Interviewer: How does a small protein cover exposed hydrocarbon on a target while satisfying the charged and polar groups around it? That is the problem at this largely helical site on a GDSL-type esterase/lipase family protein from Enterobacteriaceae.

The target is: MKWIAKFTGISALIIVAAIYGYSVGKYEIFPYSVMYDLKKKISPSDGKIKRNPIYENKSSLYDTFTSKNDIVMFGDSYMEYGNWGDIFNMEISNRGIAGDDTLGMLARIDQAWKPNPKKVFIMAGINDIDKNIPSSVTIKNINDIALMLNQRGIEVYVNSVVYSGESQKKRNKYVTEINTKLKELSKHSGFTYINLNDVLAPSGVMLKSYSSDDTHLNSEGYKVWRDKLEPYMH

The starting minibinder, 73 residues long, is: LSDGYTVGQAIEHAELTLEIYMRLAKENSKKVMEKFLNSFVEEFSSDGDPEILEKVEEVKEALEAYLAELFGN

Modelled complex:
Amino acid sequence: MKWIAKFTGISALIIVAAIYGYSVGKYEIFPYSVMYDLKKKISPSDGKIKRNPIYENKSSLYDTFTSKNDIVMFGDSYMEYGNWGDIFNMEISNRGIAGDDTLGMLARIDQAWKPNPKKVFIMAGINDIDKNIPSSVTIKNINDIALMLNQRGIEVYVNSVVYSGESQKKRNKYVTEINTKLKELSKHSGFTYINLNDVLAPSGVMLKSYSSDDTHLNSEGYKVWRDKLEPYMH
Amino acid sequence: LSDGYTVGQAIEHAELTLEIYMRLAKENSKKVMEKFLNSFVEEFSSDGDPEILEKVEEVKEALEAYLAELFGN
Repeated sequence: MKWIAKFTGISALIIVAAIYGYSVGKYEIFPYSVMYDLKKKISPSDGKIKRNPIYENKSSLYDTFTSKNDIVMFGDSYMEYGNWGDIFNMEISNRGIAGDDTLGMLARIDQAWKPNPKKVFIMAGINDIDKNIPSSVTIKNINDIALMLNQRGIEVYVNSVVYSGESQKKRNKYVTEINTKLKELSKHSGFTYINLNDVLAPSGVMLKSYSSDDTHLNSEGYKVWRDKLEPYMH
Repeated sequence: LSDGYTVGQAIEHAELTLEIYMRLAKENSKKVMEKFLNSFVEEFSSDGDPEILEKVEEVKEALEAYLAELFGN
């Protein structure tokens, strides 16, 4: 009687362990998910990076409404503010979000490939600088983005970070750091580097003729950008 | 650490990167995900801060376990 109950209890534990192991293997739901969520809850820091309302709203639009287009413009405000369809007289998917950094772009990278493009043009890094993110982290994130797009057969073009004008020139040390490494990396990575600054900022400070706020481009700045991109647009 | 980039920011970015990689792992090859993990470890370990290094090891172990489960190894 007691040895039968003990034997039955051991068998039940083995069956429960097998069901648990099967569920973990098939559904990917218990040991990893529970451990990660529990660790986040008991962490001294919640570890969350807040996204602003602009990011959340624009991101939700890009997730919800997608047309197929051969070209995607992926980036921050420089990409968002470009009226690319009018600039090139082409259908172009805009995936720019004002204020976005490279980590935020990595988090929404599927918005860049969902239009099923042949080419993705990237502009990013100025907001990383404003957030004091190290240039090496910025470059790693851009390279991750390029690699994920390349594995889908997408041609990737990375624009230089634009030098800021006089009132914002403190950024320009870090713009130089990022652009130097992006150019070097393009020799061994799956993206083409496009230098905008040979025209926009020949002395390492953006010319007044291209901006009214020393950061964002006016129409003359976008004409320079258009001319730089034209060889790749066909 | 870079000017104005805190240990707290580095930890938050490491944790967010793990969440991103896990979400995207099903849409990438094992080889590509291993490249992402190696790049992450190299970048975030370079500072030498003990709290960052502990977080990096934690993220590495979690992601390796997840990739092994996902890719059958």

Designer: Every structure and binding outcome here is a prediction from a modelled interface, not a measurement.

Interviewer: Take I20V/E58K. Binder I20, in helix 1, rests on target L103, L106 and A107, while binder E58, in helix 3, grazes target K39. How does recognition change?

Designer: It is predicted to suffer greatly, with no reliable bound arrangement. The shorter valine may underfill that hydrophobic patch, though the charge reversal could contribute.

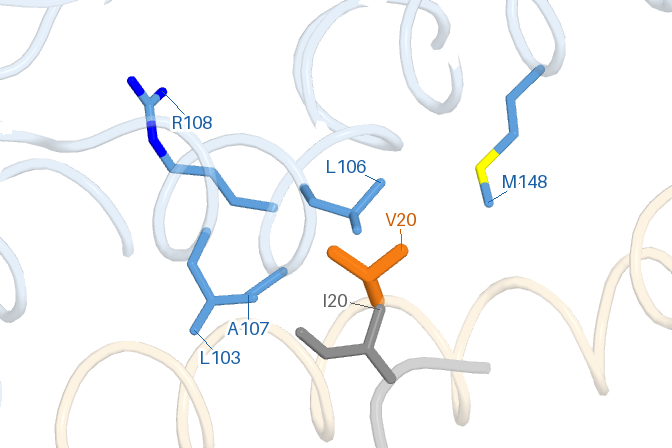
I20V is overlaid on the earlier pose, with the old side chain gray, the new one orange, and target residues including L103, L106 and A107 blue. Here and below, any dashes link polar atoms that lie close in one sampled model; a bond that most other predictions lack is treated as absent in the text.

Interviewer: Binder E69 and L70, in helix 3, make no consistent target contact. Before I order E69Y/L70K, does it hurt binding?

Designer: Yes, predicted binding suffers, and the placement becomes uncertain. The contacts don't explain why.

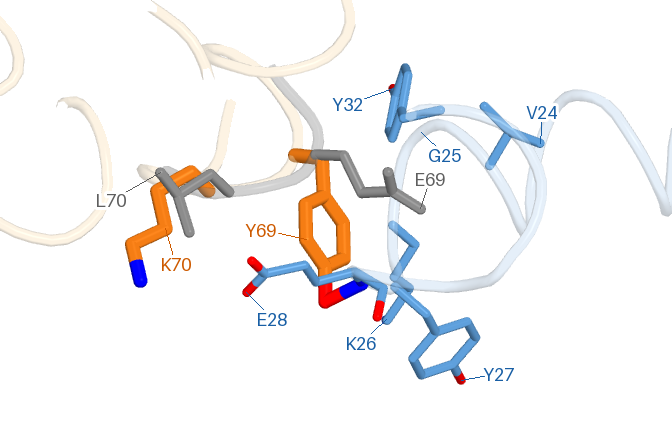
E69Y/L70K is shown with target Y27, E28 and Y32.

Interviewer: Binder E12, in helix 1, also lacks a regular partner. Does binding survive E12P intact?

Designer: No, it weakens sharply in the prediction, leaving no dependable pose. Proline lacks the backbone hydrogen that a helix needs, so it probably distorts this interface helix.

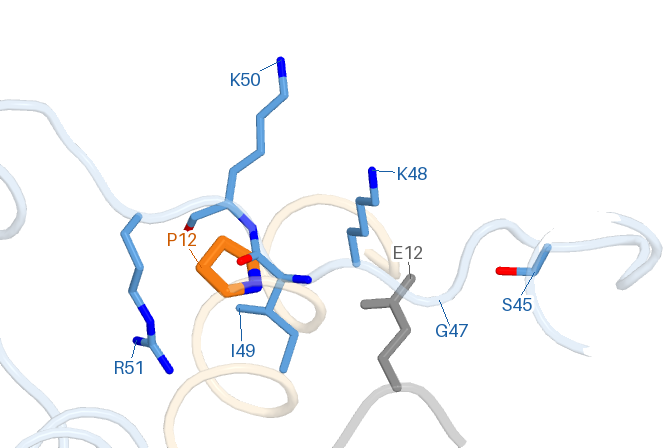
E12P is overlaid on the earlier pose, with target K48, I49 and K50.

Interviewer: Binder H13, in helix 1, meets target L103 and I133. Binder F36, in helix 2, lies against target D144, L147 and M148. Does H13E/F36L undermine the working design?

Designer: Yes, severely by prediction, and no convincing complex forms. A carboxylate beside hydrophobic side chains may be costly, but the two effects aren't separated.

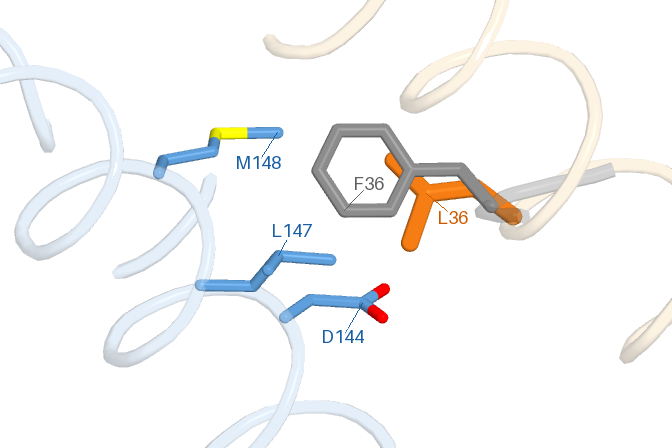
F36L is overlaid on the earlier pose, with target D144, L147 and M148.

Interviewer: Binder loop residue N28 just brushes target M148 and Q151. Is N28D expected to enhance or reduce affinity?

Designer: To reduce it greatly, with no trustworthy placement. Aspartate is similar in size, so the likely cause is the added charge or the lost hydrogen-bond donor.

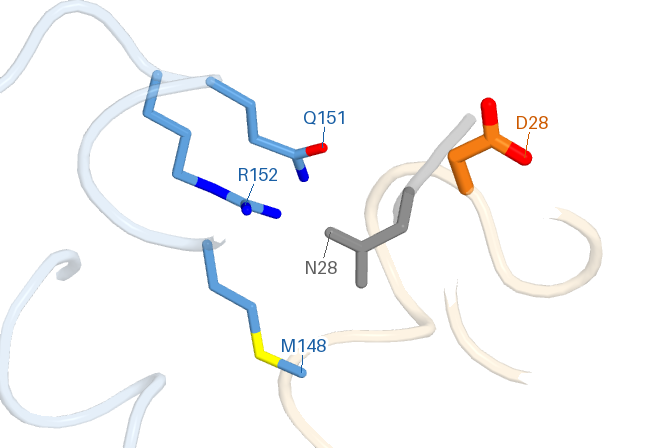
N28D is overlaid on the earlier pose, with target M148, Q151 and R152.

Interviewer: F36A/A62M removes the binder's ring from target D144, L147 and M148, and enlarges a helix 3 residue with no lasting target contact. Is affinity enhanced?

Designer: No, predicted affinity is much diminished, and the pose is unresolved. Methionine might crowd the binder's own fold, but neither substitution can be blamed alone.

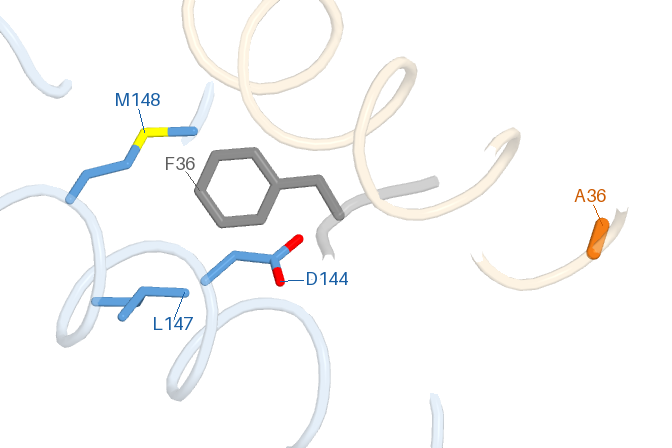
F36A is overlaid on the earlier pose, with target D144, L147 and M148.

Interviewer: Binder D47, in helix 2, has no settled target partner. What does D47F do to recognition?

Designer: Predicted recognition improves greatly, so this becomes the working design. The ring settles on target P134, plausibly burying nonpolar surface that aspartate suits poorly. The binder also shifts: its D3 meets target Y174, while its Q9 and S39 hydrogen-bond to the target's K131 backbone and K140, respectively.

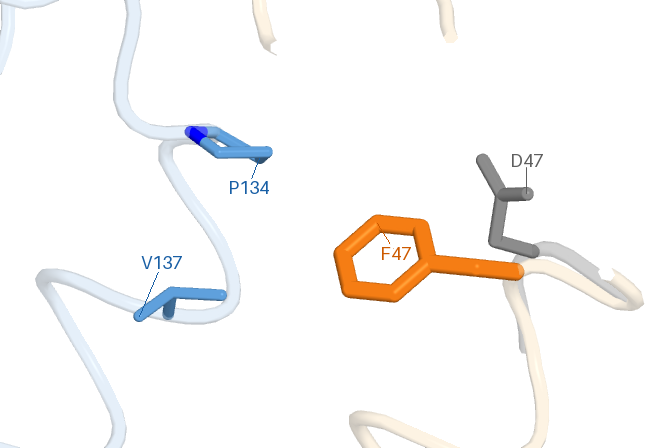
D47F is shown with target P134 and V137.

Interviewer: Binder H13 still sits against target L103 and I133. Would H13L hurt binding?

Designer: Yes, modelled binding suffers badly, with no clear docking. Leucine is hydrophobic like those neighbours, so histidine's flat shape or polar nitrogens probably matter.

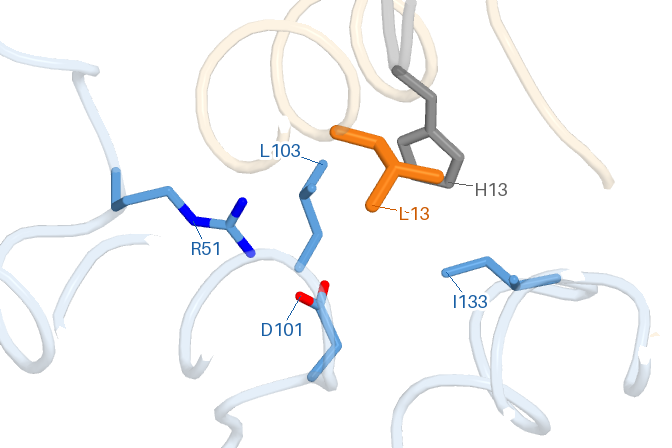
H13L is overlaid on the earlier pose, with target D101, L103 and I133.

Interviewer: Binder loop residue G4 skims target N132, and binder E69 now leans on target P31. Does binding survive G4S/E69L?

Designer: No, it is predicted to weaken greatly. Serine still skims target N132, but leucine leaves target P31. The pose moves, parting binder D3 from target Y174 and breaking binder S39's bond to target K140. Those losses may explain the drop, whichever substitution causes them.

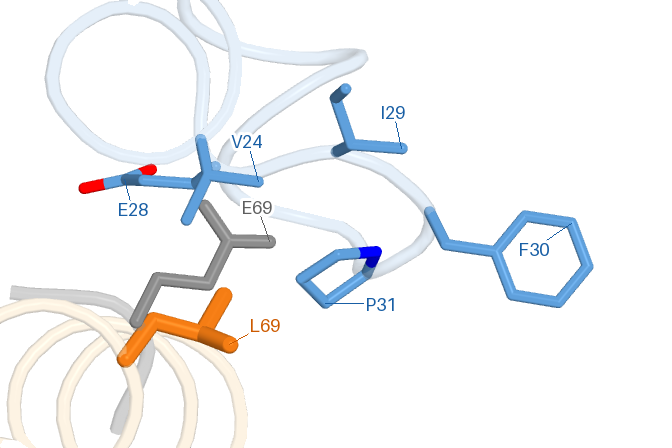
E69L is shown with target E28, F30 and P31.

Interviewer: In helix 1, binder R23 hydrogen-bonds to target A107's backbone. Binder E27 touches target W113 and holds target R152 by a salt bridge and a backbone hydrogen bond. Does R23K/E27L undermine that?

Designer: Yes, computed binding is weaker. Lysine keeps the hydrogen bond, contacts target G47 and pairs with target D110. Leucine keeps glutamate's contacts except the salt bridge, and binder L24 loses target I109. The losses seem to outweigh the gains.

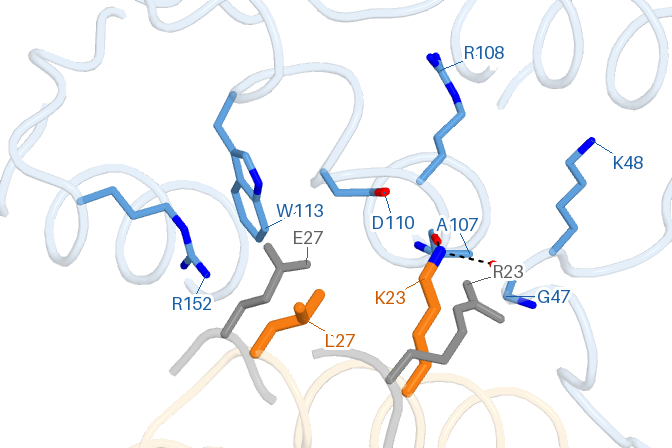
R23K/E27L is shown with target A107, D110, W113 and R152.

Interviewer: In helix 2, binder F36 covers target D144, L147 and M148, with a backbone hydrogen bond to target K140. Binder F44 touches target V137. Should F36A/F44Y enhance or reduce affinity?

Designer: It is expected to enhance it, and both substitutions join D47F in the working design. Alanine scarcely reaches target K140 and D144, while tyrosine stays on target V137. The binder repositions, its N28 engaging target M148 and R152, and its S29 bonding to target Q151. That may repay losing binder E27's salt bridge, S39's hydrogen bond and some E43 packing. Neither substitution earns sole credit, and F36A's earlier showing suggests that context matters.

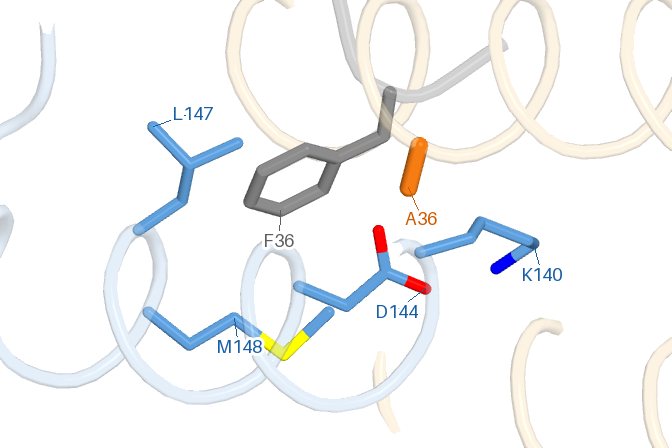
F36A is shown with target K140, D144, L147 and M148.

Interviewer: In helix 1, binder E19 now grazes target S45 and G47. Binder R23 bonds to the target's G47 and A107 backbones and pairs with its D110. Does E19R/R23Y show enhanced affinity?

Designer: No, predicted affinity falls steeply, without a credible pose. Tyrosine cannot reproduce arginine's salt bridge, a likely cost, though the charge reversal may add to it.

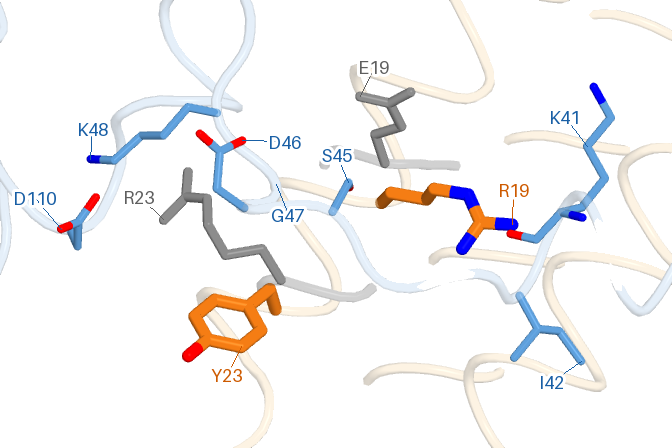
E19R/R23Y is overlaid on the earlier pose, with target S45, G47 and D110.

Interviewer: Binder Y21, in helix 1, hydrogen-bonds to target K140 and D144. Binder N28 rests on target M148 and bonds to target Q151 and R152. How does Y21F/N28W affect recognition?

Designer: It suffers heavily in the model, and no firm placement emerges. Removing both the hydroxyl and the amide probably strands polar partners, and tryptophan may be too bulky for the loop.

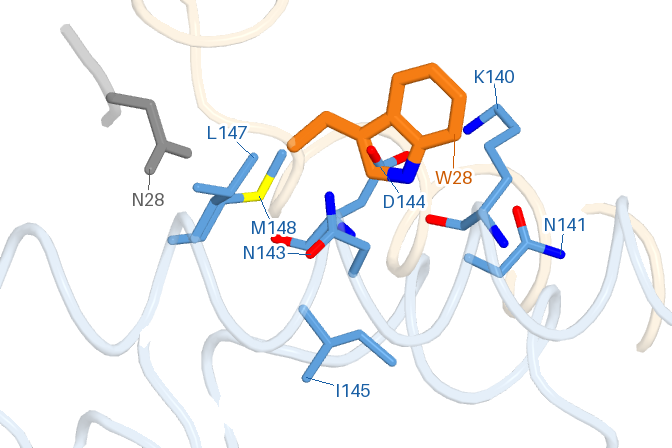
N28W is overlaid on the earlier pose, with target D144, L147 and M148.

Interviewer: Binder G4 still only brushes target N132. Before I order G4Y, does it hurt?

Designer: No, it is predicted to be essentially neutral, and the working design keeps glycine. Tyrosine also hardly reaches target N132, so its ring probably adds little. A shift separates binder D3 from target Y174 and binder F40 from target K140, apparently at little cost.

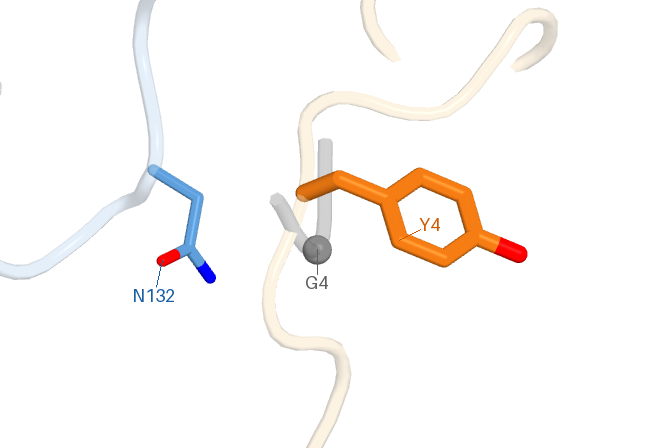
G4Y is shown with target N132.

Interviewer: Binder I20 nestles among target I49, L103, L106 and A107, while binder R23 holds target G47, A107 and D110. Does binding survive I20M/R23H?

Designer: No, predicted binding weakens drastically, with no well-defined complex. Flexible methionine may fit less snugly than branched isoleucine, and histidine is shorter than arginine and mostly uncharged. Either could be responsible.

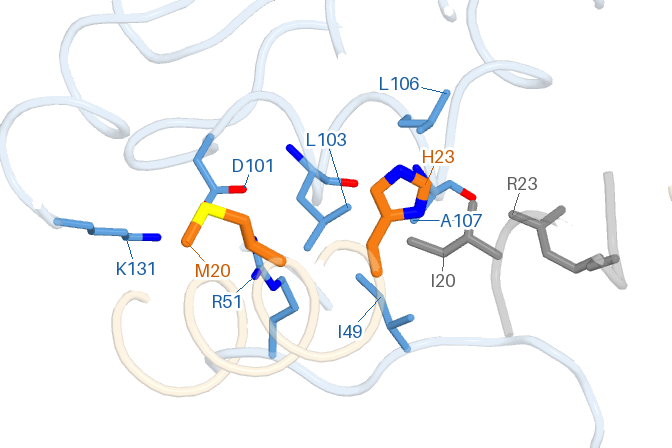
I20M/R23H is overlaid on the earlier pose, with target I49, L103, L106 and A107.

Interviewer: Which design ranks best overall?

Designer: The one carrying F36A/F44Y/D47F, predicted to bind far better than the start, with a confidently modelled interface.

Its sequence is: LSDGYTVGQAIEHAELTLEIYMRLAKENSKKVMEKALNSFVEEYSSFGDPEILEKVEEVKEALEAYLAELFGN

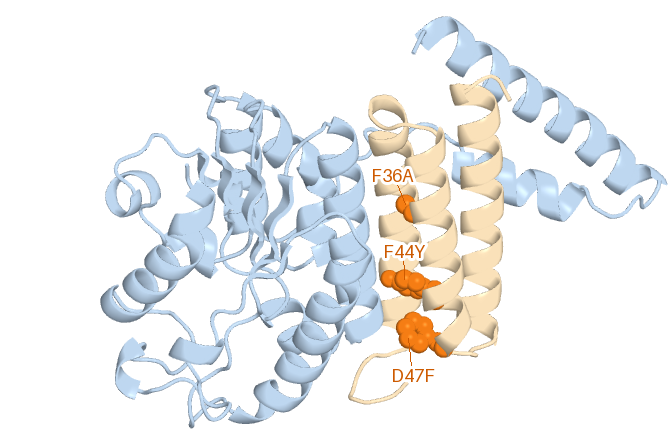
The final complex shows the target in pale blue and the binder in pale orange, with the F36A/F44Y/D47F side chains as orange spheres.

Interviewer: So what does this target want from a binder?

Designer: The predictions favor a hydrophobic centre with polar anchors. The binder's aliphatic L16, I20 and L24 cover the target patch around I49, L103 and L106. Around them, they favor binder H13 against target L103 and I133, the Y21 hydroxyl toward target K140 and D144, positive R23 at target D110, and a neutral N28 amide by target Q151 and R152. On binder helix 2, they favor aromatic F47 over target P134 and V137, with small A36 alongside aromatic Y44.

Of these preferences, only those at binder positions 13, 28 and 47 rest on single substitutions; the others come from paired changes or contacts alone. The predictions argue against proline within helix 1, leucine at 13, aspartate at 28 and, less certainly, reshaping the binder's I20 or R23.